The target is a thioredoxin family protein from Mycoplasma.

Target sequence: MFKQMSWKDAQAVIEKNPADHLLFLNFTTSWCGDCKMMKPIVESVANEYEHNSKITFINIDAEEAKLFREHDNKWKILKVPTMLLLQGSEILERGYEYMPTQILSNWISKKIS

Starting minibinder sequence: STPLARRIVRTLRRGASPRDLEELKTMIRNASMAEVLDVQVQLYYAHQEADPGDHAKKDNIRRIAKHAEQVEMAIKKAQQ

Predicted structure:
Amino acid sequence: MFKQMSWKDAQAVIEKNPADHLLFLNFTTSWCGDCKMMKPIVESVANEYEHNSKITFINIDAEEAKLFREHDNKWKILKVPTMLLLQGSEILERGYEYMPTQILSNWISKKIS
Amino acid sequence: STPLARRIVRTLRRGASPRDLEELKTMIRNASMAEVLDVQVQLYYAHQEADPGDHAKKDNIRRIAKHAEQVEMAIKKAQQ
């Protein structure tokens, strides 16, 4: 359900993303315990939208991206996991570490309607 | 918020012993879907409110939140 992408490939997807299309980005690292806790939660959200063509779910390694704890950029991956909801290239929502299923699902439902 | 969520958050804010944590898990296991969902939201706010350096409190909140998510998933599965 989540596509694992290099940051370069994810950036290309973001740059070409249609203005009304949603991207759910999950930034993780391989050593991240909170990422392991959050994995079933984000997968549950992704499964809820499995057949919806208006949203795409992408997982990105924050260290491979060279974004982890880097402040001088718009992504602000200051903690892991970082969950972002984009529309086109605009960041609409941001969450760190623990996000319950209900809050993540609500982010999406408000935009897909 | 529900009375259940208020009690859980109050216990976690005060400092939960291991016995307290097991009691909270039992209460959530026996709760309705509406109560479990409210617990998750209130734990999210409690986690945001906690001092960044209070690792023990933040860890306890995450343990209870993980349990609540597992209970929600179990309820959804049983409804299928």

All the structures and binding outcomes described here were computed, and none was measured.

## Mutant 1: L37R/E72T

The double substitution L37R/E72T left the modelled interface about as good as that of the starting design, which remained the parent. On the binder's helix 3, arginine lay against target Q102 just as leucine had. On helix 4, threonine gave up only the glancing contact between E72 and target T101.

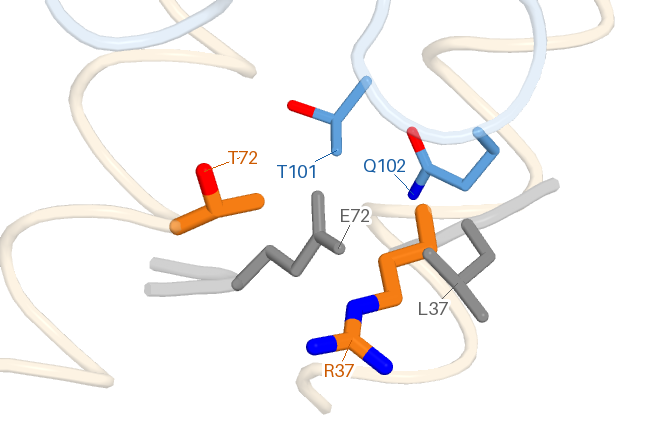
L37R/E72T near target T101 and Q102, with old side chains in gray, new ones in orange and target residues in blue. Dashes in these pictures mark polar contacts in a single prediction; the description keeps to bonds found in a majority of the models.

## Mutant 2: M73H

M73H, on helix 4, was expected to reduce affinity. The parent's methionine rested on target P40 and I41, and with histidine the binder could not be placed reliably. A rigid, polar ring may be a poor match for that nonpolar patch.

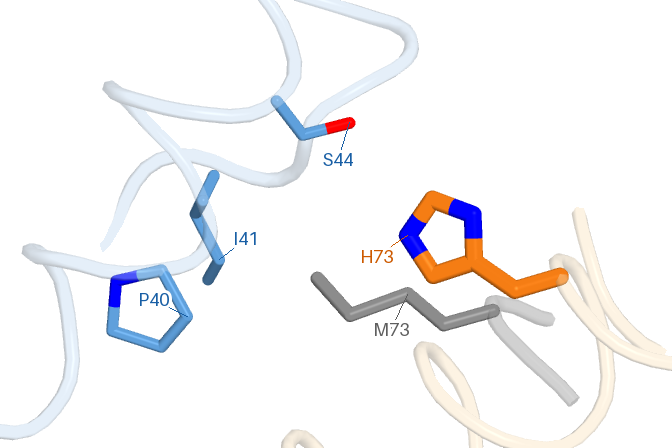
M73H beside target P40, I41 and S44.

## Mutant 3: E69D

With E69D, also on helix 4, the modelled interface deteriorated. The glutamate had leaned on target I41 and hydrogen-bonded to Y98 and T101, including the T101 backbone. The mutant's binding mode was uncertain, but aspartate, with the same charge and one carbon less, probably lacked the reach.

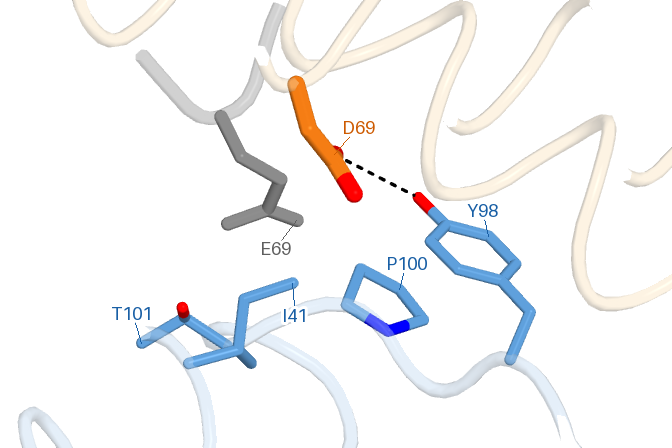
E69D among target I41, Y98, P100 and T101.

## Mutant 4: Q40M

Q40M reduced the expected affinity. This helix 3 glutamine had only grazed target Y98, P100 and Q102, and the mutant had no dependable placement, so the contacts did not explain the loss.

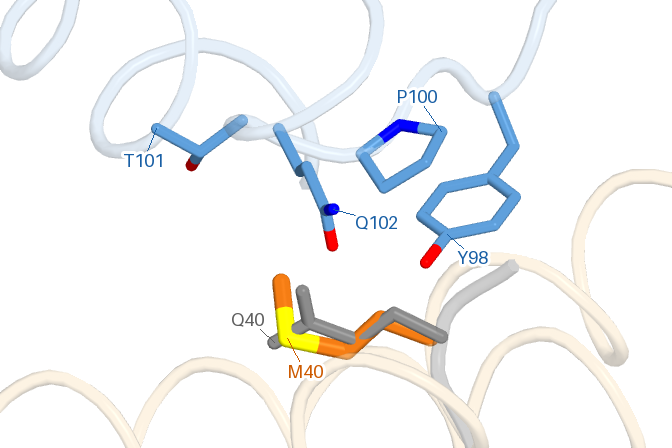
Q40M with target Y98, P100, T101 and Q102.

## Mutant 5: M73I

After M73I, the modelled interface deteriorated. No trustworthy pose replaced the one in which methionine covered target P40 and I41. Since nonpolar isoleucine fell short as histidine had, methionine's length and flexibility may have mattered in this parent.

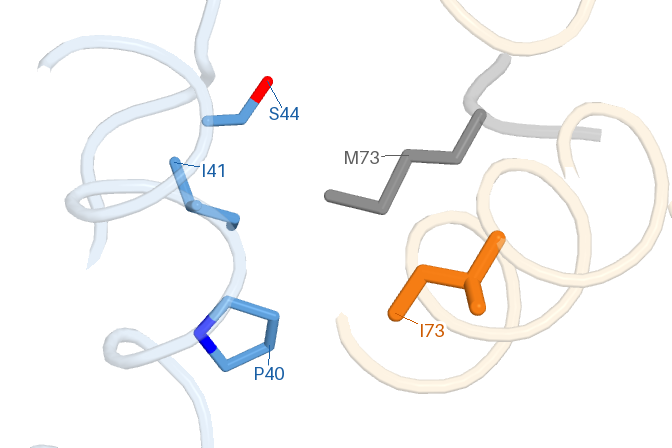
M73I next to target P40, I41 and S44.

## Mutant 6: A56V

A56V made little difference to expected affinity and was not kept. The alanine, on helix 4, had no lasting contact with the target, which fits a neutral result, although the mutant's own pose was uncertain.

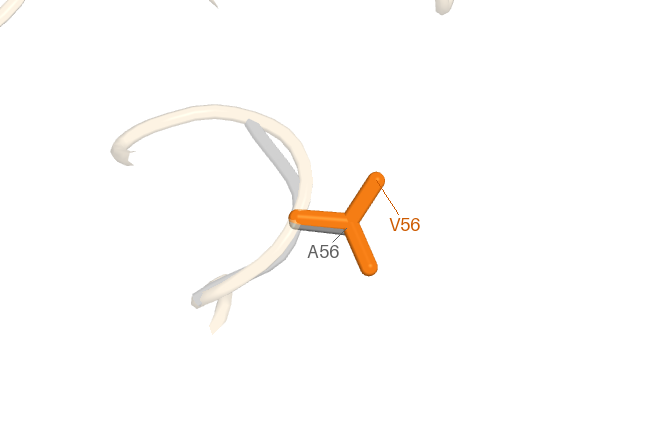
A56V laid onto the parent's pose, with no target residue close enough to draw.

## Mutant 7: A65P

A65P was expected to reduce affinity. The alanine had sat against target Y98, while the proline mutant found no convincing orientation. Proline lacks the backbone NH that a helix uses for hydrogen bonding, so it may have distorted helix 4.

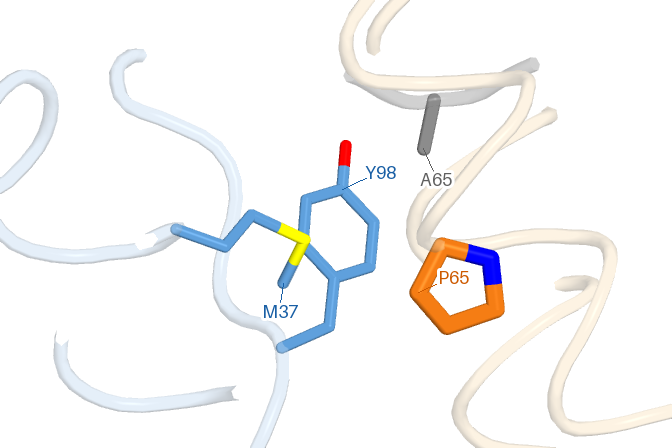
A65P laid onto the parent's pose, near target M37 and Y98.

## Mutant 8: H47F

With H47F, on helix 3, the modelled interface improved, and this mutant became the parent. Histidine had merely brushed target E97, whereas phenylalanine packed against both E97 and Y98. The larger, nonpolar ring probably covered this target loop better, since even glutamate offers a hydrocarbon stem to rest on.

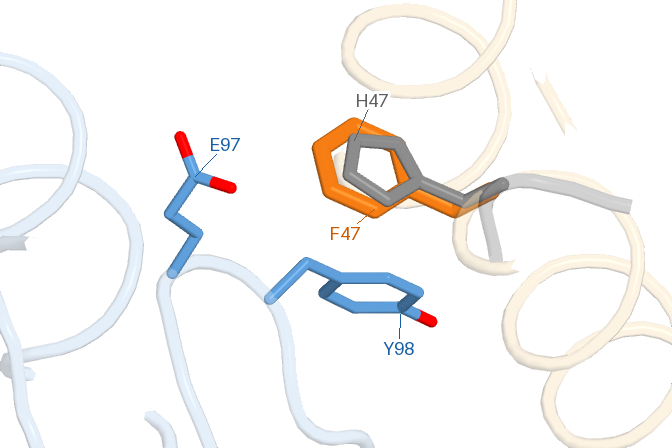
H47F beside target E97 and Y98.

## Mutant 9: L37F

Expected affinity held about level with L37F, so the parent kept its leucine. Phenylalanine still lay against target Q102, but the hydrogen bond to it from the binder's backbone at 37 disappeared, while binder E72 formed one. These changes may have offset each other.

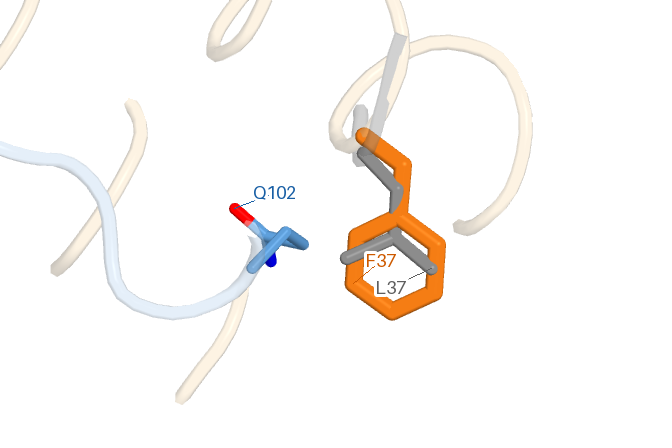
L37F next to target Q102.

## Mutant 10: Q40E/E72Q

Q40E/E72Q was expected to enhance affinity, and both substitutions joined H47F in the parent. Binder position 40 lost its hydrogen bond to target Q102 and only skimmed Y98 and P100, while Q72 settled against target T101, which glutamate had hardly reached.

Elsewhere, binder V41 met target Q102, binder E69 hydrogen-bonded to target Y98, and binder M73 touched target I41, though the salt bridge from binder K58 to target E97 broke. Closer packing may explain the gain, but neither substitution can be credited alone.

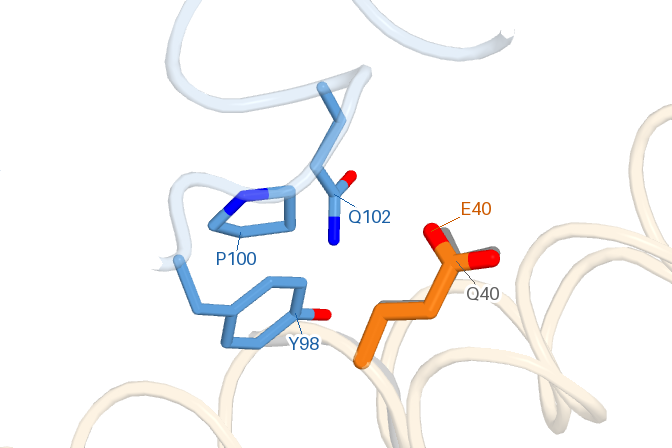
Q40E with target Y98, P100 and Q102.

## Mutant 11: E69F

E69F improved the modelled interface greatly and was carried forward. Glutamate's hydrogen bonds to target Y98 and T101 vanished, but its packing on I41 widened into contact between the ring and P40, I41, S44 and T101. This largely nonpolar site probably favored a broad hydrophobic group over a charge that is costly to bury.

Binder Q72 also gained a hydrogen bond to target T101, and binder K58 recovered its salt bridge with target E97. Binder M73, meanwhile, lost touch with target P40 and I41.

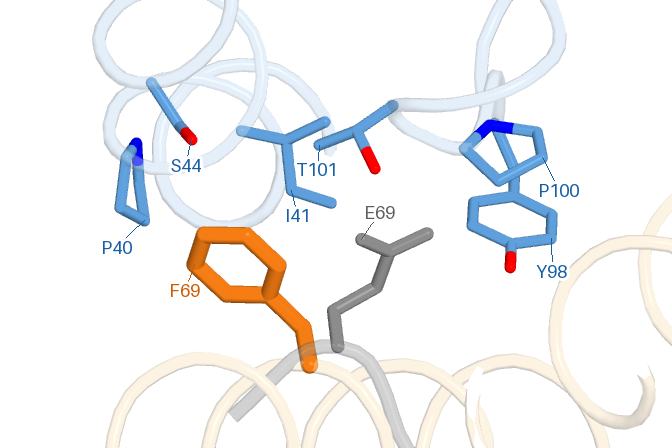
E69F among target P40, I41, S44, Y98, P100 and T101.

## Mutant 12: F69M

F69M was expected to reduce affinity sharply. Methionine kept target I41 but traded P40, S44 and T101 for M37, M38 and Y98. Binder K66 picked up target M37, while binder F47 left target Y98, and the binder's K58 salt bridge and Q72 hydrogen bond both broke. A slender, flexible chain apparently could not seat the binder as the ring had.

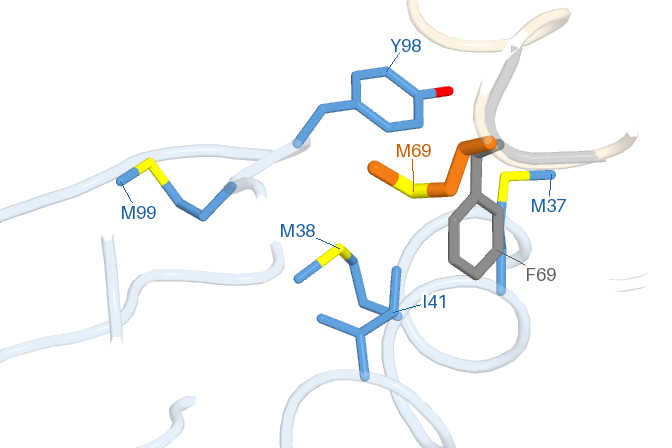
F69M near target M37, M38, I41, Y98 and M99, with the parent laid onto the mutant's pose.

## Mutant 13: F69L

The modelled interface deteriorated severely with F69L. Leucine reached only target M37 and I41, and binder K66 again met M37. Binder F47 came away from target E97 and Y98, and binder K58 lost its salt bridge. Hydrophobicity alone seemed insufficient without phenylalanine's size and flat shape.

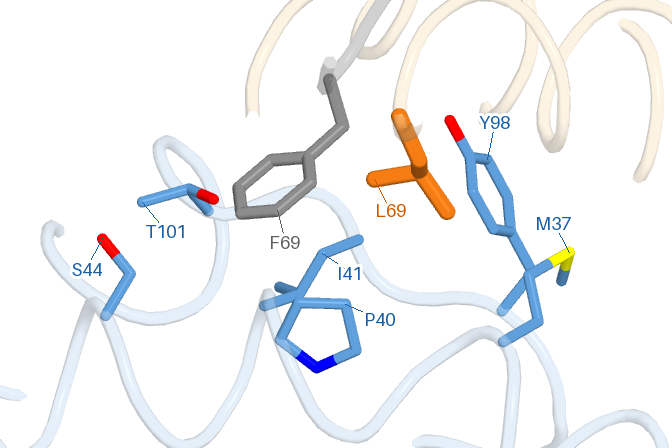
F69L among target M37, P40, I41, S44, Y98 and T101.

## Mutant 14: E40L/F69L

E40L/F69L greatly reduced the expected affinity. The binder shifted on the target, and the backbone hydrogen bond from binder E40 to target Y98 gave way to faint contact with Y98 and P100. L69 lay on target M37, I41 and Y98, while binder K66 and M73 reached target M37 and P40, respectively.

The binder's F47 packing and K58 salt bridge were lost again. Because F69L alone had already been very costly, the part played by E40L was unclear.

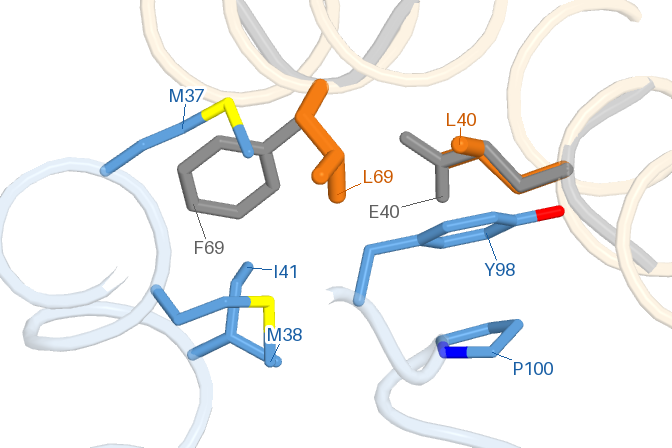
E40L/F69L near target M37, M38, I41, Y98 and P100, with the parent laid onto the mutant's pose.

## Mutant 15: Q72M

With Q72M, the modelled interface deteriorated sharply. Glutamine had hydrogen-bonded to target T101, which methionine scarcely touched, and binder V41 lost its contact with target Q102. In this parent, T101 appeared to need a polar partner, a role that methionine's thioether fills poorly.

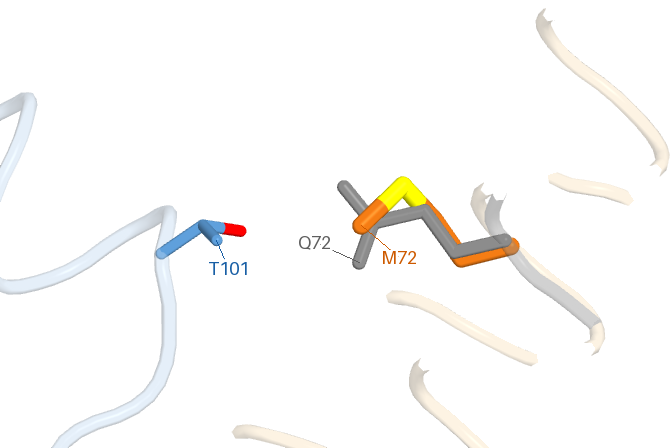
Q72M beside target T101.

## Mutant 16: Q48F

Q48F, on helix 3, was expected to reduce affinity. Glutamine had just brushed target Y98, and the ring made similarly marginal contact with Y96, E97 and Y98. The salt bridge from binder K58 to target E97 disappeared, a likely cost with no firm packing to offset it.

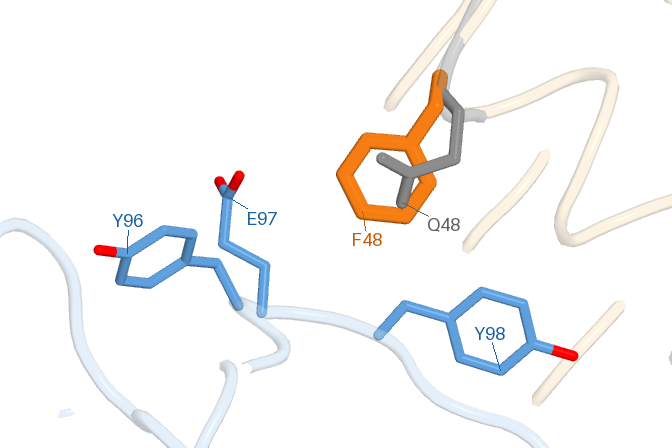
Q48F near target Y96, E97 and Y98.

## Mutant 17: F69Y

F69Y caused a large deterioration in the modelled interface. Tyrosine stayed against target P40 and I41 and hydrogen-bonded to the P40 backbone, but it no longer packed against S44 or T101. Making room for the hydroxyl may have pushed the ring out of its best position.

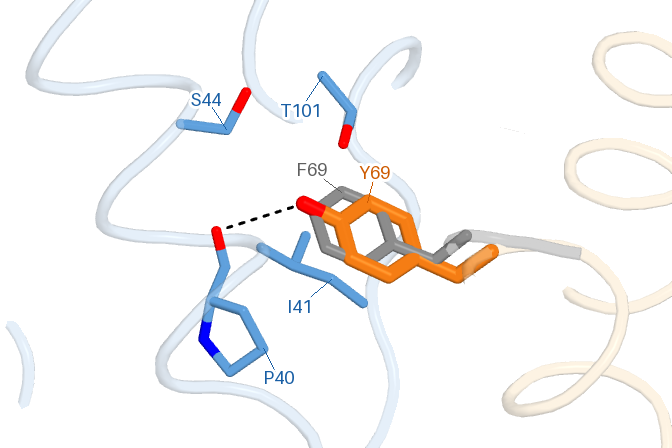
F69Y with target P40, I41, S44 and T101.

## The resulting design

The best design overall was mutant 11, which carried Q40E/H47F/E69F/E72Q. Its interface was confidently predicted, and its expected affinity was far above that of the starting design.

Final sequence: STPLARRIVRTLRRGASPRDLEELKTMIRNASMAEVLDVEVQLYYAFQEADPGDHAKKDNIRRIAKHAFQVQMAIKKAQQ

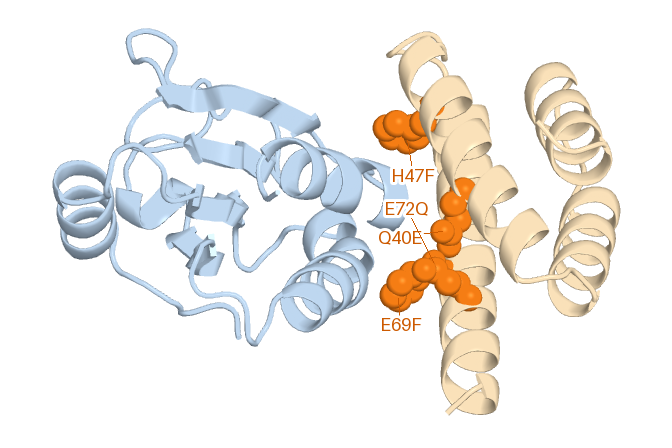
The whole final complex, with the target in pale blue, the binder in pale orange and the Q40E/H47F/E69F/E72Q side chains as orange spheres.

## What this target wants from a binder

Above all, the predictions favored phenylalanine at binder position 69, covering target P40, I41, S44 and T101. They also favored phenylalanine at 47, against target E97 and Y98, and a hydrogen-bonding glutamine at 72, facing target T101.

Several unchanged binder residues completed the modelled interface. Aromatic Y44 lay on target M99, P100 and I103, small A65 on target Y98, and nonpolar L37 and V41 on target Q102, though position 37 seemed tolerant. The binder's positive K58 and R62 formed salt bridges with target E97, and R62 also with target D34, but neither position was varied. Binder E40 reached target Y98 through its backbone, so its ideal side chain remained unsettled.

The predictions argued against leucine, methionine or tyrosine in place of binder F69, and against an acidic residue there. They also disfavored methionine at 40 or 72, proline at 65, phenylalanine at 48 and, at least in the starting design, histidine or isoleucine at 73. Added hydrophobic bulk appeared to help only where its shape let it pack firmly while the binder's salt bridges stayed within reach.